Q: The target is UPF0102 protein CFK52_00580 from Chloracidobacterium: MTQAALKTDFPQSNPRDLGRRGEDLATQFLIRYGMQVVARNARVPIGRTRSGARIHGEIDIVAFDGPTLTFVEVKTRAALEVAAPESAVTAGKQRRLRRAARRYRALIGPADAPYRFDVVTVAWPAASAPTIQLFKGYFHA

The starting minibinder is: SEEEAAARRKRLFKKLKKKTKRVDELLKEFEEDGETDDEEFKEKHKDDLNEYKNAYKEYLEAQ

The two are predicted to dock like this:
Amino acid sequence: MTQAALKTDFPQSNPRDLGRRGEDLATQFLIRYGMQVVARNARVPIGRTRSGARIHGEIDIVAFDGPTLTFVEVKTRAALEVAAPESAVTAGKQRRLRRAARRYRALIGPADAPYRFDVVTVAWPAASAPTIQLFKGYFHA
Amino acid sequence: SEEEAAARRKRLFKKLKKKTKRVDELLKEFEEDGETDDEEFKEKHKDDLNEYKNAYKEYLEAQ
């Protein structure tokens, strides 16, 4: 488990900014950890509704950790801690992320490259420094 | 030599970073377009996608 505290420049005024700021912090954290972040908020088509509307899968962060293509889910909370990853990322979310990753690899390739799924938690209580944790290989495809 | 191998790995990593940034831009365009299907996307950008795939393979082989 990897942890670091990052200073924020100013207090946040609303909850919507918290999620956006948490993802920014997660990105900075992964870069300092040594990953190459190559995409954020990647949206890939994963199917269509019966009426033909496109259904999207979303991937919060796509990164390389050495030779490994890593698909990262970011979970941010206005709290001192974030719950364990299994309670933070539901089975349904895991299935959607696996579908999105399959589509990403099919569109971009190569399909035979090593890949994994990580979770980053950001616990960010009001007016204090956030705590960031990386859970490598949290679940498998 | 080990120095030459390390220099090669660094160059390949830098190349992979550039090609990956390019394909990230293409994915964003693809999502925003909404009307393009997978085959149209792949054909339209096949050169960029092939360059990415080649850079990725070279990167993996150098690890």
């Amino acid at each position: 488990m990897t942890q670091a505290a990052l200073k924020t420049d100013f207090p946040q005024s609303n909850p919507r900014d918290l999620g956006r700021r948490g993802e920014d912090l997660a990105t900075q954290f992964l870069i300092r950890y040594g990953m190459q972040v190559v995409a954020r908020n990647a949206r890939v088509p994963i199917g269509r509704t019966r009426s033909g509307a496109r259904i999207h899968g979303e991937i919060d962060i796509v990164a390389f950790d050495g030779p490994t293509l890593t698909f990262v889910e970011v979970k941010t909370r206005a709290a001192l801690e974030v719950a364990a990853p299994e309670s933070a990322v539901t089975a349904g979310k895991q299935r959607r992320l696996r579908r999105a990753a399959r589509r990403y690899r099919a569109l971009i390739g190569p399909a035979d490259a090593p890949y994994r799924f990580d979770v980053v938690t950001v616990a960010w209580p009001a007016a204090s420094a956030p705590t960031i944790q990386l859970f490598k290989g949290y679940f498998h495809a | 030599s080990e120095e030459e191998a390390a220099a090669r790995r660094k160059r390949l990593f830098k190349k992979l970073k550039k090609k990956t940034k390019r394909v990230d831009e293409l994915l964003k365009e693809f999502e925003e377009d909404g009307e393009t299907d997978d085959e149209e996307f792949k054909e339209k950008h096949k050169d960029d996608l092939n360059e990415y795939k080649n850079a990725y393979k070279e990167y993996l082989e150098a690890q």

A: All structures and changes in binding here are computed predictions, not measurements.

Q: Suppose the binder carries L60I. Does it become a poorer binder?

A: No, it is predicted to be about as good. Ile60 keeps the contact with target Pro67 and trades target Ala113 for Phe64, while binder Gly34 and Tyr59 lose hydrogen bonds. The starting design remains the parent, the best so far.

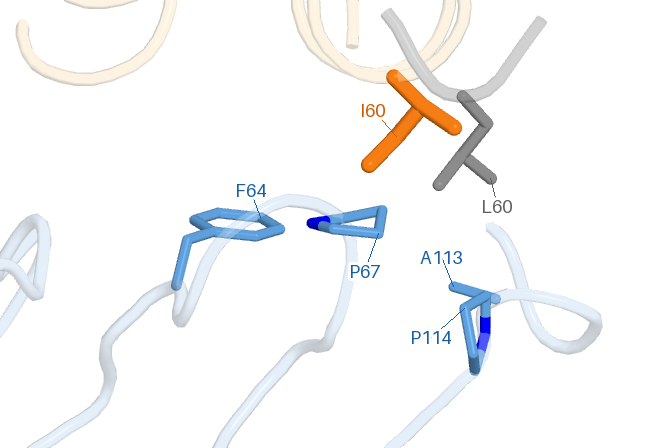
L60I, with the old side chain gray, the new one orange, and target Phe64, Pro67 and Ala113 blue. Here and below, any dashes link polar atoms that lie close in one sampled model; the discussion ignores those that don't recur across predictions.

Q: Is the D38E mutant better, worse or the same as the parent?

A: Worse, by prediction. Both acids form a salt bridge with target Arg103 and rest against target Leu107, so the contacts do not explain the loss.

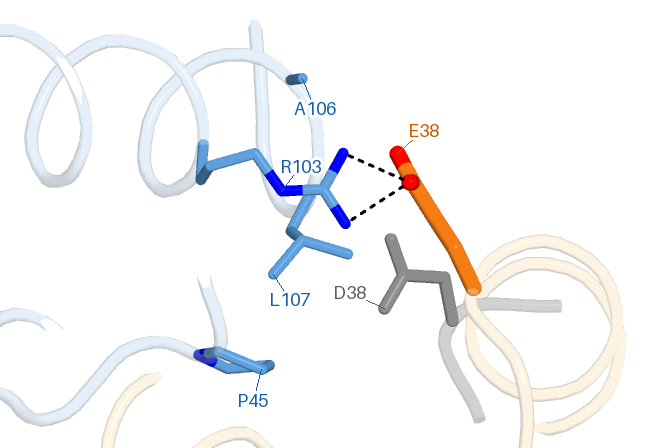
D38E beside target Arg103 and Leu107.

Q: How does K53R change affinity?

A: It is expected to leave it unchanged. Lysine only grazes target Ile108, whereas arginine hydrogen-bonds to the target backbone at Leu107 and Ile108 and meets Gly109. The cost of ordering a flexible side chain may offset those bonds.

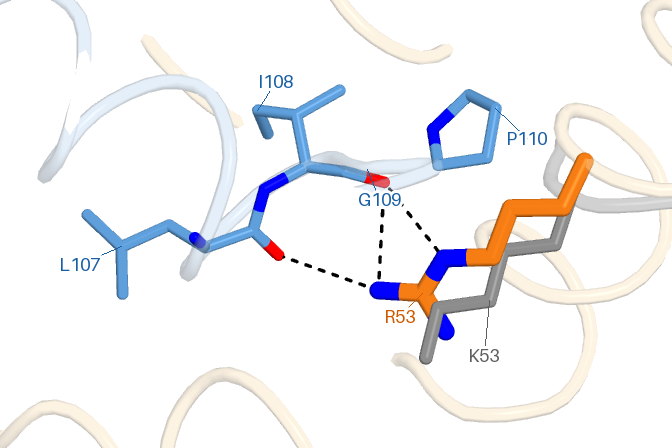
K53R with target Leu107, Ile108 and Gly109.

Q: After Y56V, does the binder attach better?

A: No, its modelled binding is about as before. Valine still reaches target Phe64 and Pro110, though not Ala113. New contacts elsewhere, including binder Leu60 against target Phe64, may compensate.

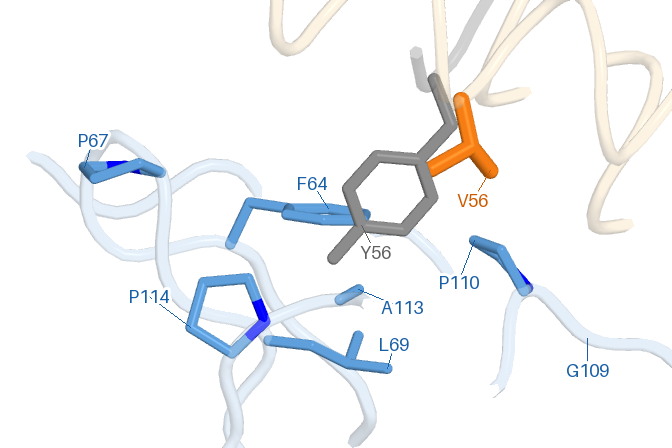
Y56V with target Phe64, Pro110 and Ala113.

Q: Would D37T make it a poorer binder?

A: No, the prediction is about the same. Neither residue at this loop position makes lasting contact with the target.

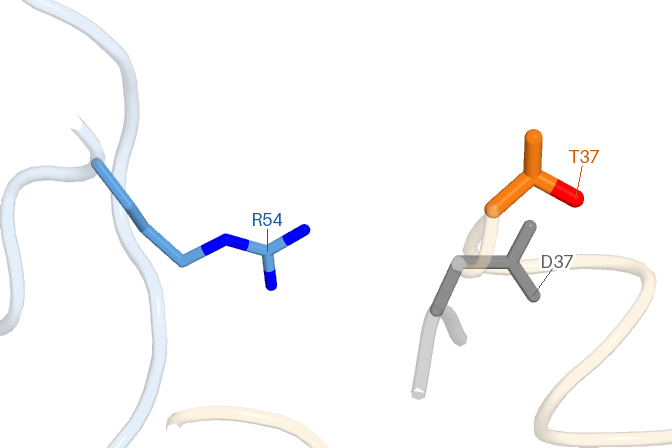
D37T near target Arg54.

Q: Is D38Y better, worse or the same?

A: It is predicted to be far better, and becomes the parent. Tyrosine gives up the salt bridge to target Arg103 and the contact with Leu107, lying instead against target Pro45 and Arg103. A flat ring plausibly suits both proline and arginine. Contacts also shift elsewhere, with binder Phe30 reaching target Arg54 and binder Leu49 reaching target Leu107.

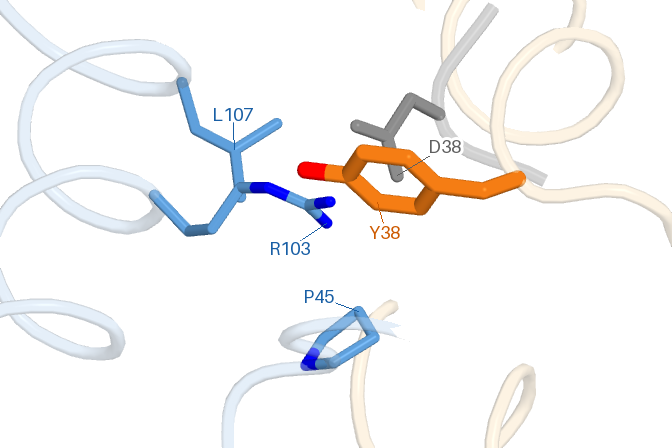
D38Y with target Pro45, Arg103 and Leu107.

Q: What does D24G do to affinity?

A: Computed affinity stays about level. The aspartate only brushes target Ala39, Ala42 and Tyr104, so there seems little to lose when glycine leaves them untouched.

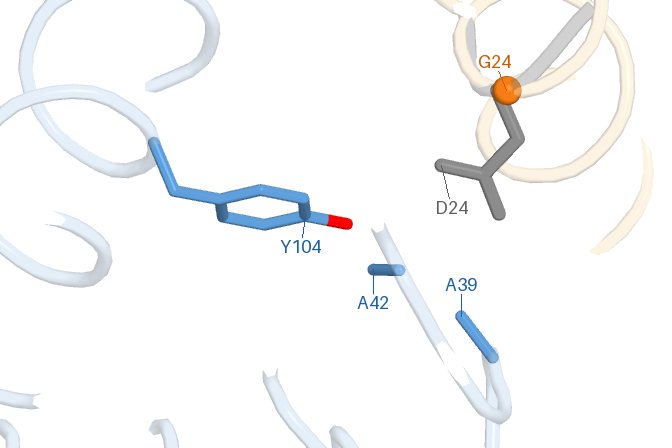
D24G near target Ala39, Ala42 and Tyr104.

Q: Does the binder attach better with K53V?

A: No, it is predicted to attach far less well. Valine keeps the contact with target Ile108 and adds Gly109, which does not account for the drop. Its branching next to the backbone may strain the binder's second helix.

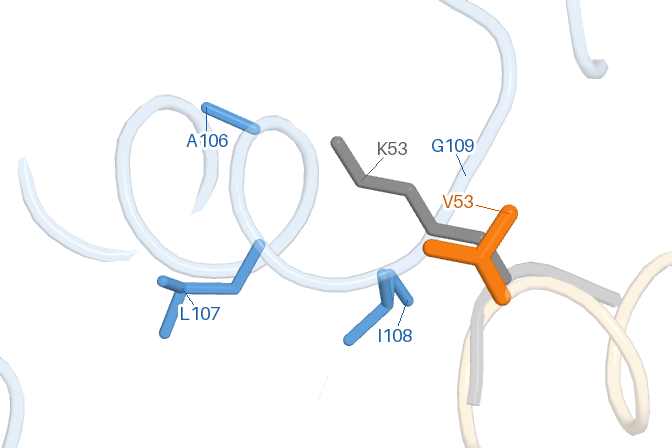
K53V beside target Ile108 and Gly109.

Q: Suppose F30E is present. Is the binder poorer?

A: Yes, poorer in the prediction. Phe30, in the binder's first helix, lies against target Pro45 and Arg54, and its backbone hydrogen-bonds to that arginine. Glutamate hardly reaches the arginine despite its opposite charge, and binder Tyr38 also loses target Pro45. This patch appears to prefer a ring.

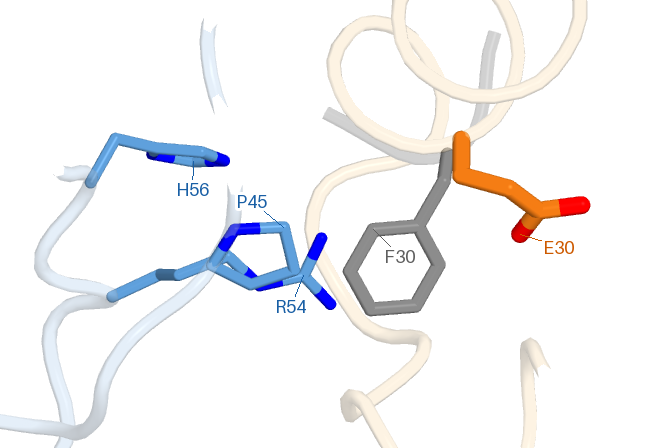
F30E with target Pro45, Arg54 and His56.

Q: Is K53T better than the parent, worse or the same?

A: Worse, as modelled, although threonine trades the lysine's contact with target Ile108 for a hydrogen bond to its backbone and touches target Gly109. Threonine branches like valine, while the tolerated arginine favors helices as lysine does, so helix preference could explain all three results.

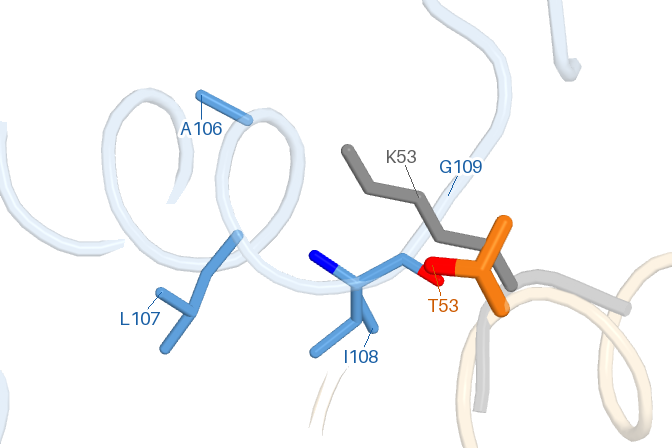
K53T beside target Ile108 and Gly109.

Q: How does Y52A affect affinity?

A: It raises predicted affinity, making D38Y/Y52A the parent. Alanine still touches target Ile108. Binder Val23 now meets target Leu107 and Ile108, and binder Lys53 bonds to the backbone of target Ala106, though binder Lys57 and Gln63 lose contacts. Removing the ring may let the binder settle more closely on the target helix.

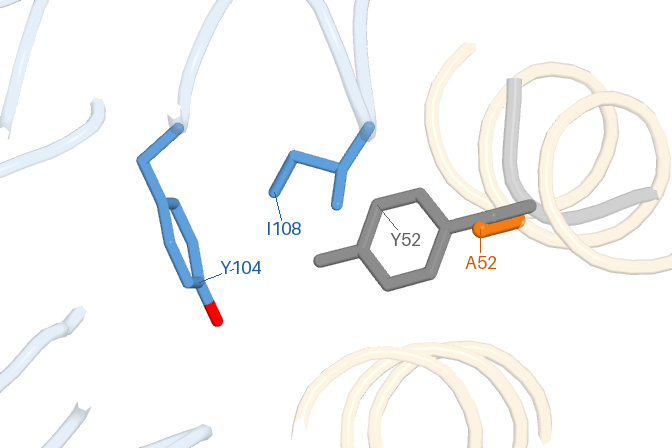
Y52A with target Tyr104 and Ile108.

Q: After D24Q, does the binder hold the target better?

A: Yes, it is predicted to, and the mutation is carried forward. In this parent, Asp24 hydrogen-bonds to target Tyr104. The longer, neutral glutamine bonds to the backbone of target Arg40 instead, while binder Tyr56 gains a hydrogen bond to that tyrosine. Giving both target groups a partner may be the benefit.

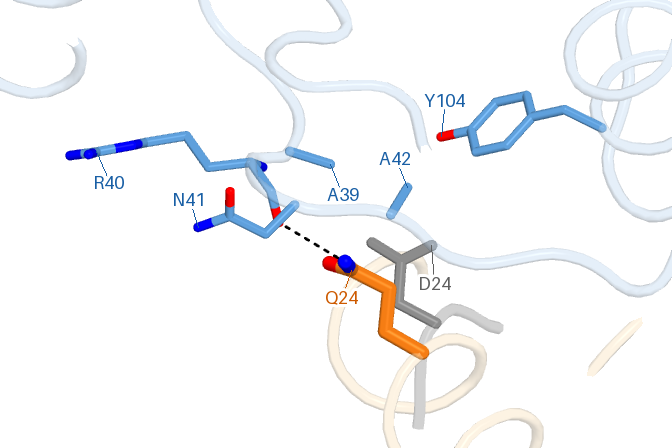
D24Q with target Arg40 and Tyr104.

Q: Would D37T make this parent a poorer binder?

A: No, it is expected to be about as good. Either side chain only skims target Arg54.

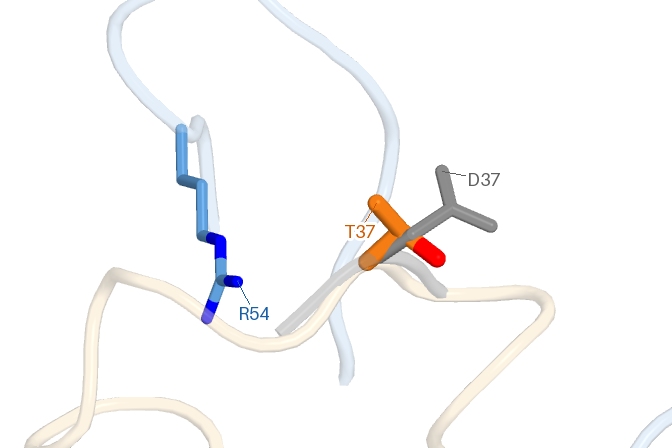
D37T and target Arg54.

Q: Is the reversal Y38D better, worse or the same?

A: About the same, by prediction, so Tyr38 stays. Aspartate loses target Pro45 but restores the salt bridge to target Arg103. Tyrosine's large earlier advantage thus seems to depend on the rest of the binder, which now carries Gln24 and Ala52.

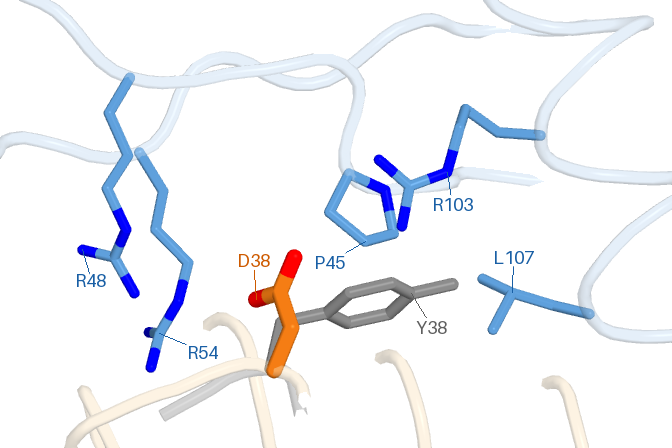
Y38D with target Pro45 and Arg103.

Q: How does L60I change affinity in this parent?

A: The computed affinity hardly moves. Isoleucine loses target Pro67 but keeps Phe64 and Pro110, a nonpolar patch that apparently accepts either shape.

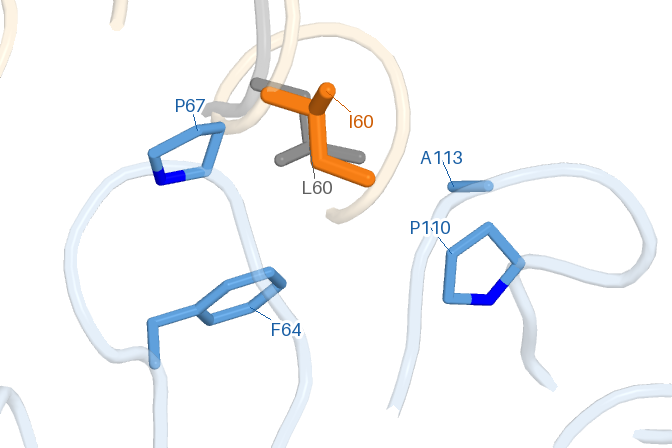
L60I with target Phe64, Pro67 and Pro110.

Q: Does the Q24M mutant attach better?

A: No, about as before in the model. Methionine swaps the hydrogen bond to the target's Arg40 backbone for contacts with its Ala42 and Tyr104, seemingly an even trade of polar for nonpolar interactions.

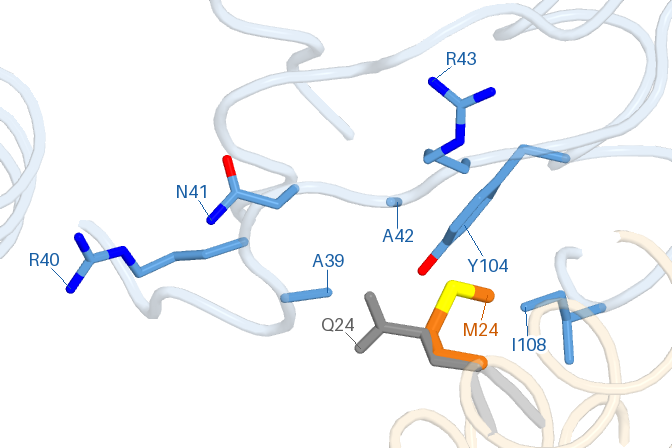
Q24M with target Arg40, Ala42 and Tyr104.

Q: Suppose it carries Y59F. Is binding poorer?

A: No, predicted binding is similar. The ring stays against target Phe64 and also reaches target Gln36, suggesting that the hydroxyl is dispensable.

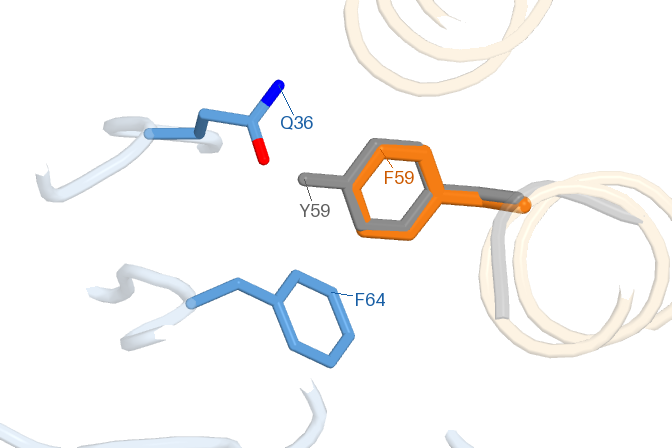
Y59F beside target Gln36 and Phe64.

Q: Is T20I better, worse or the same?

A: Much the same, as computed. Isoleucine keeps target Val38 and adds Ile108, but binder Phe13 and Leu16 each lose a contact with the target strand, perhaps cancelling the gain.

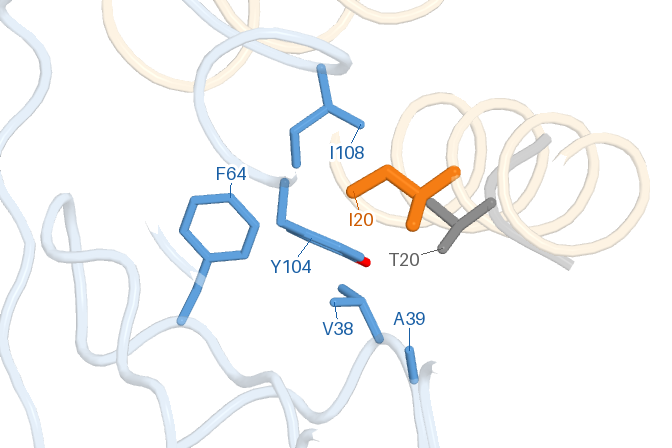
T20I with target Val38 and Ile108.

Q: How does L27D change affinity?

A: It is predicted to lower it. Aspartate leaves target Leu107 for a salt bridge with target Arg54, and binder Phe30 loses its hold on target Pro45 and Arg54. The new charge pair, even with added contacts from binder Thr36, apparently cannot replace those interactions.

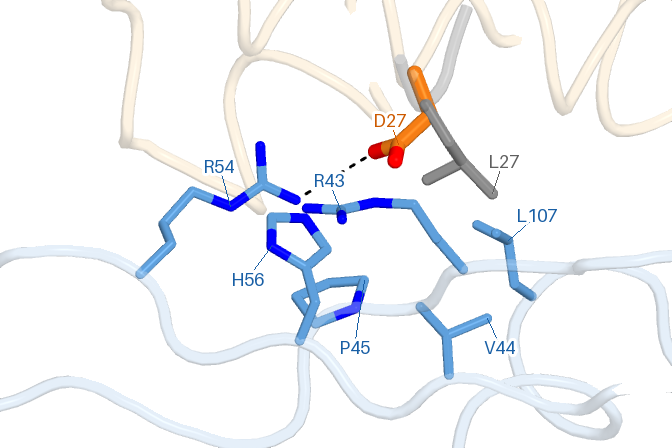
L27D with target Pro45, Arg54 and Leu107.

Q: Which design is best overall?

A: D24Q/D38Y/Y52A, which has a confidently modelled interface and is predicted to bind far better than the start. Its sequence is: SEEEAAARRKRLFKKLKKKTKRVQELLKEFEEDGETDYEEFKEKHKDDLNEAKNAYKEYLEAQ

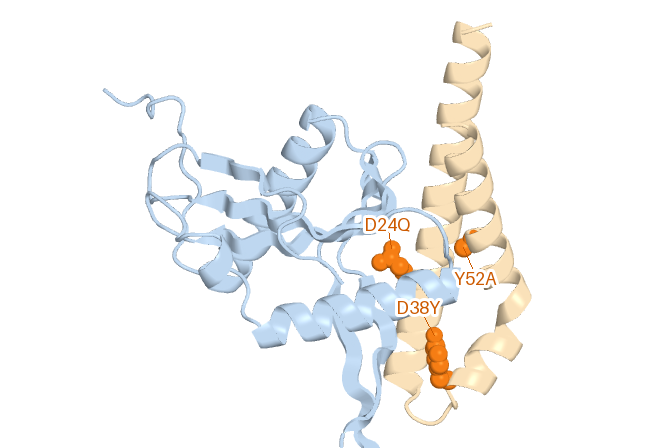
The final complex, with the target pale blue, the binder pale orange and the D24Q/D38Y/Y52A side chains as orange spheres.

Q: What does this target want from a binder?

A: The predictions favor broad nonpolar coverage with a few polar anchors. Binder Val23, Leu27, Leu49 and a small Ala52 cover target Leu107 and Ile108. Binder Phe13, Leu16 and Thr20 cover target Val38, and binder Tyr56, Tyr59 and Leu60 surround target Phe64, where other nonpolar side chains are tolerated.

At target Pro45 and Arg54, they favor the ring of binder Phe30, supported by backbone hydrogen bonds from the binder's loop and a nearby salt bridge from binder Glu31 to target Arg43. Binder position 24 does well with glutamine or methionine. Tyrosine suits binder position 38, though aspartate matches it once Gln24 and Ala52 are present, and position 53 prefers lysine or arginine.

The changes to avoid, by prediction, are acids in place of binder Leu27 or Phe30, glutamate at 38, and valine or threonine at 53.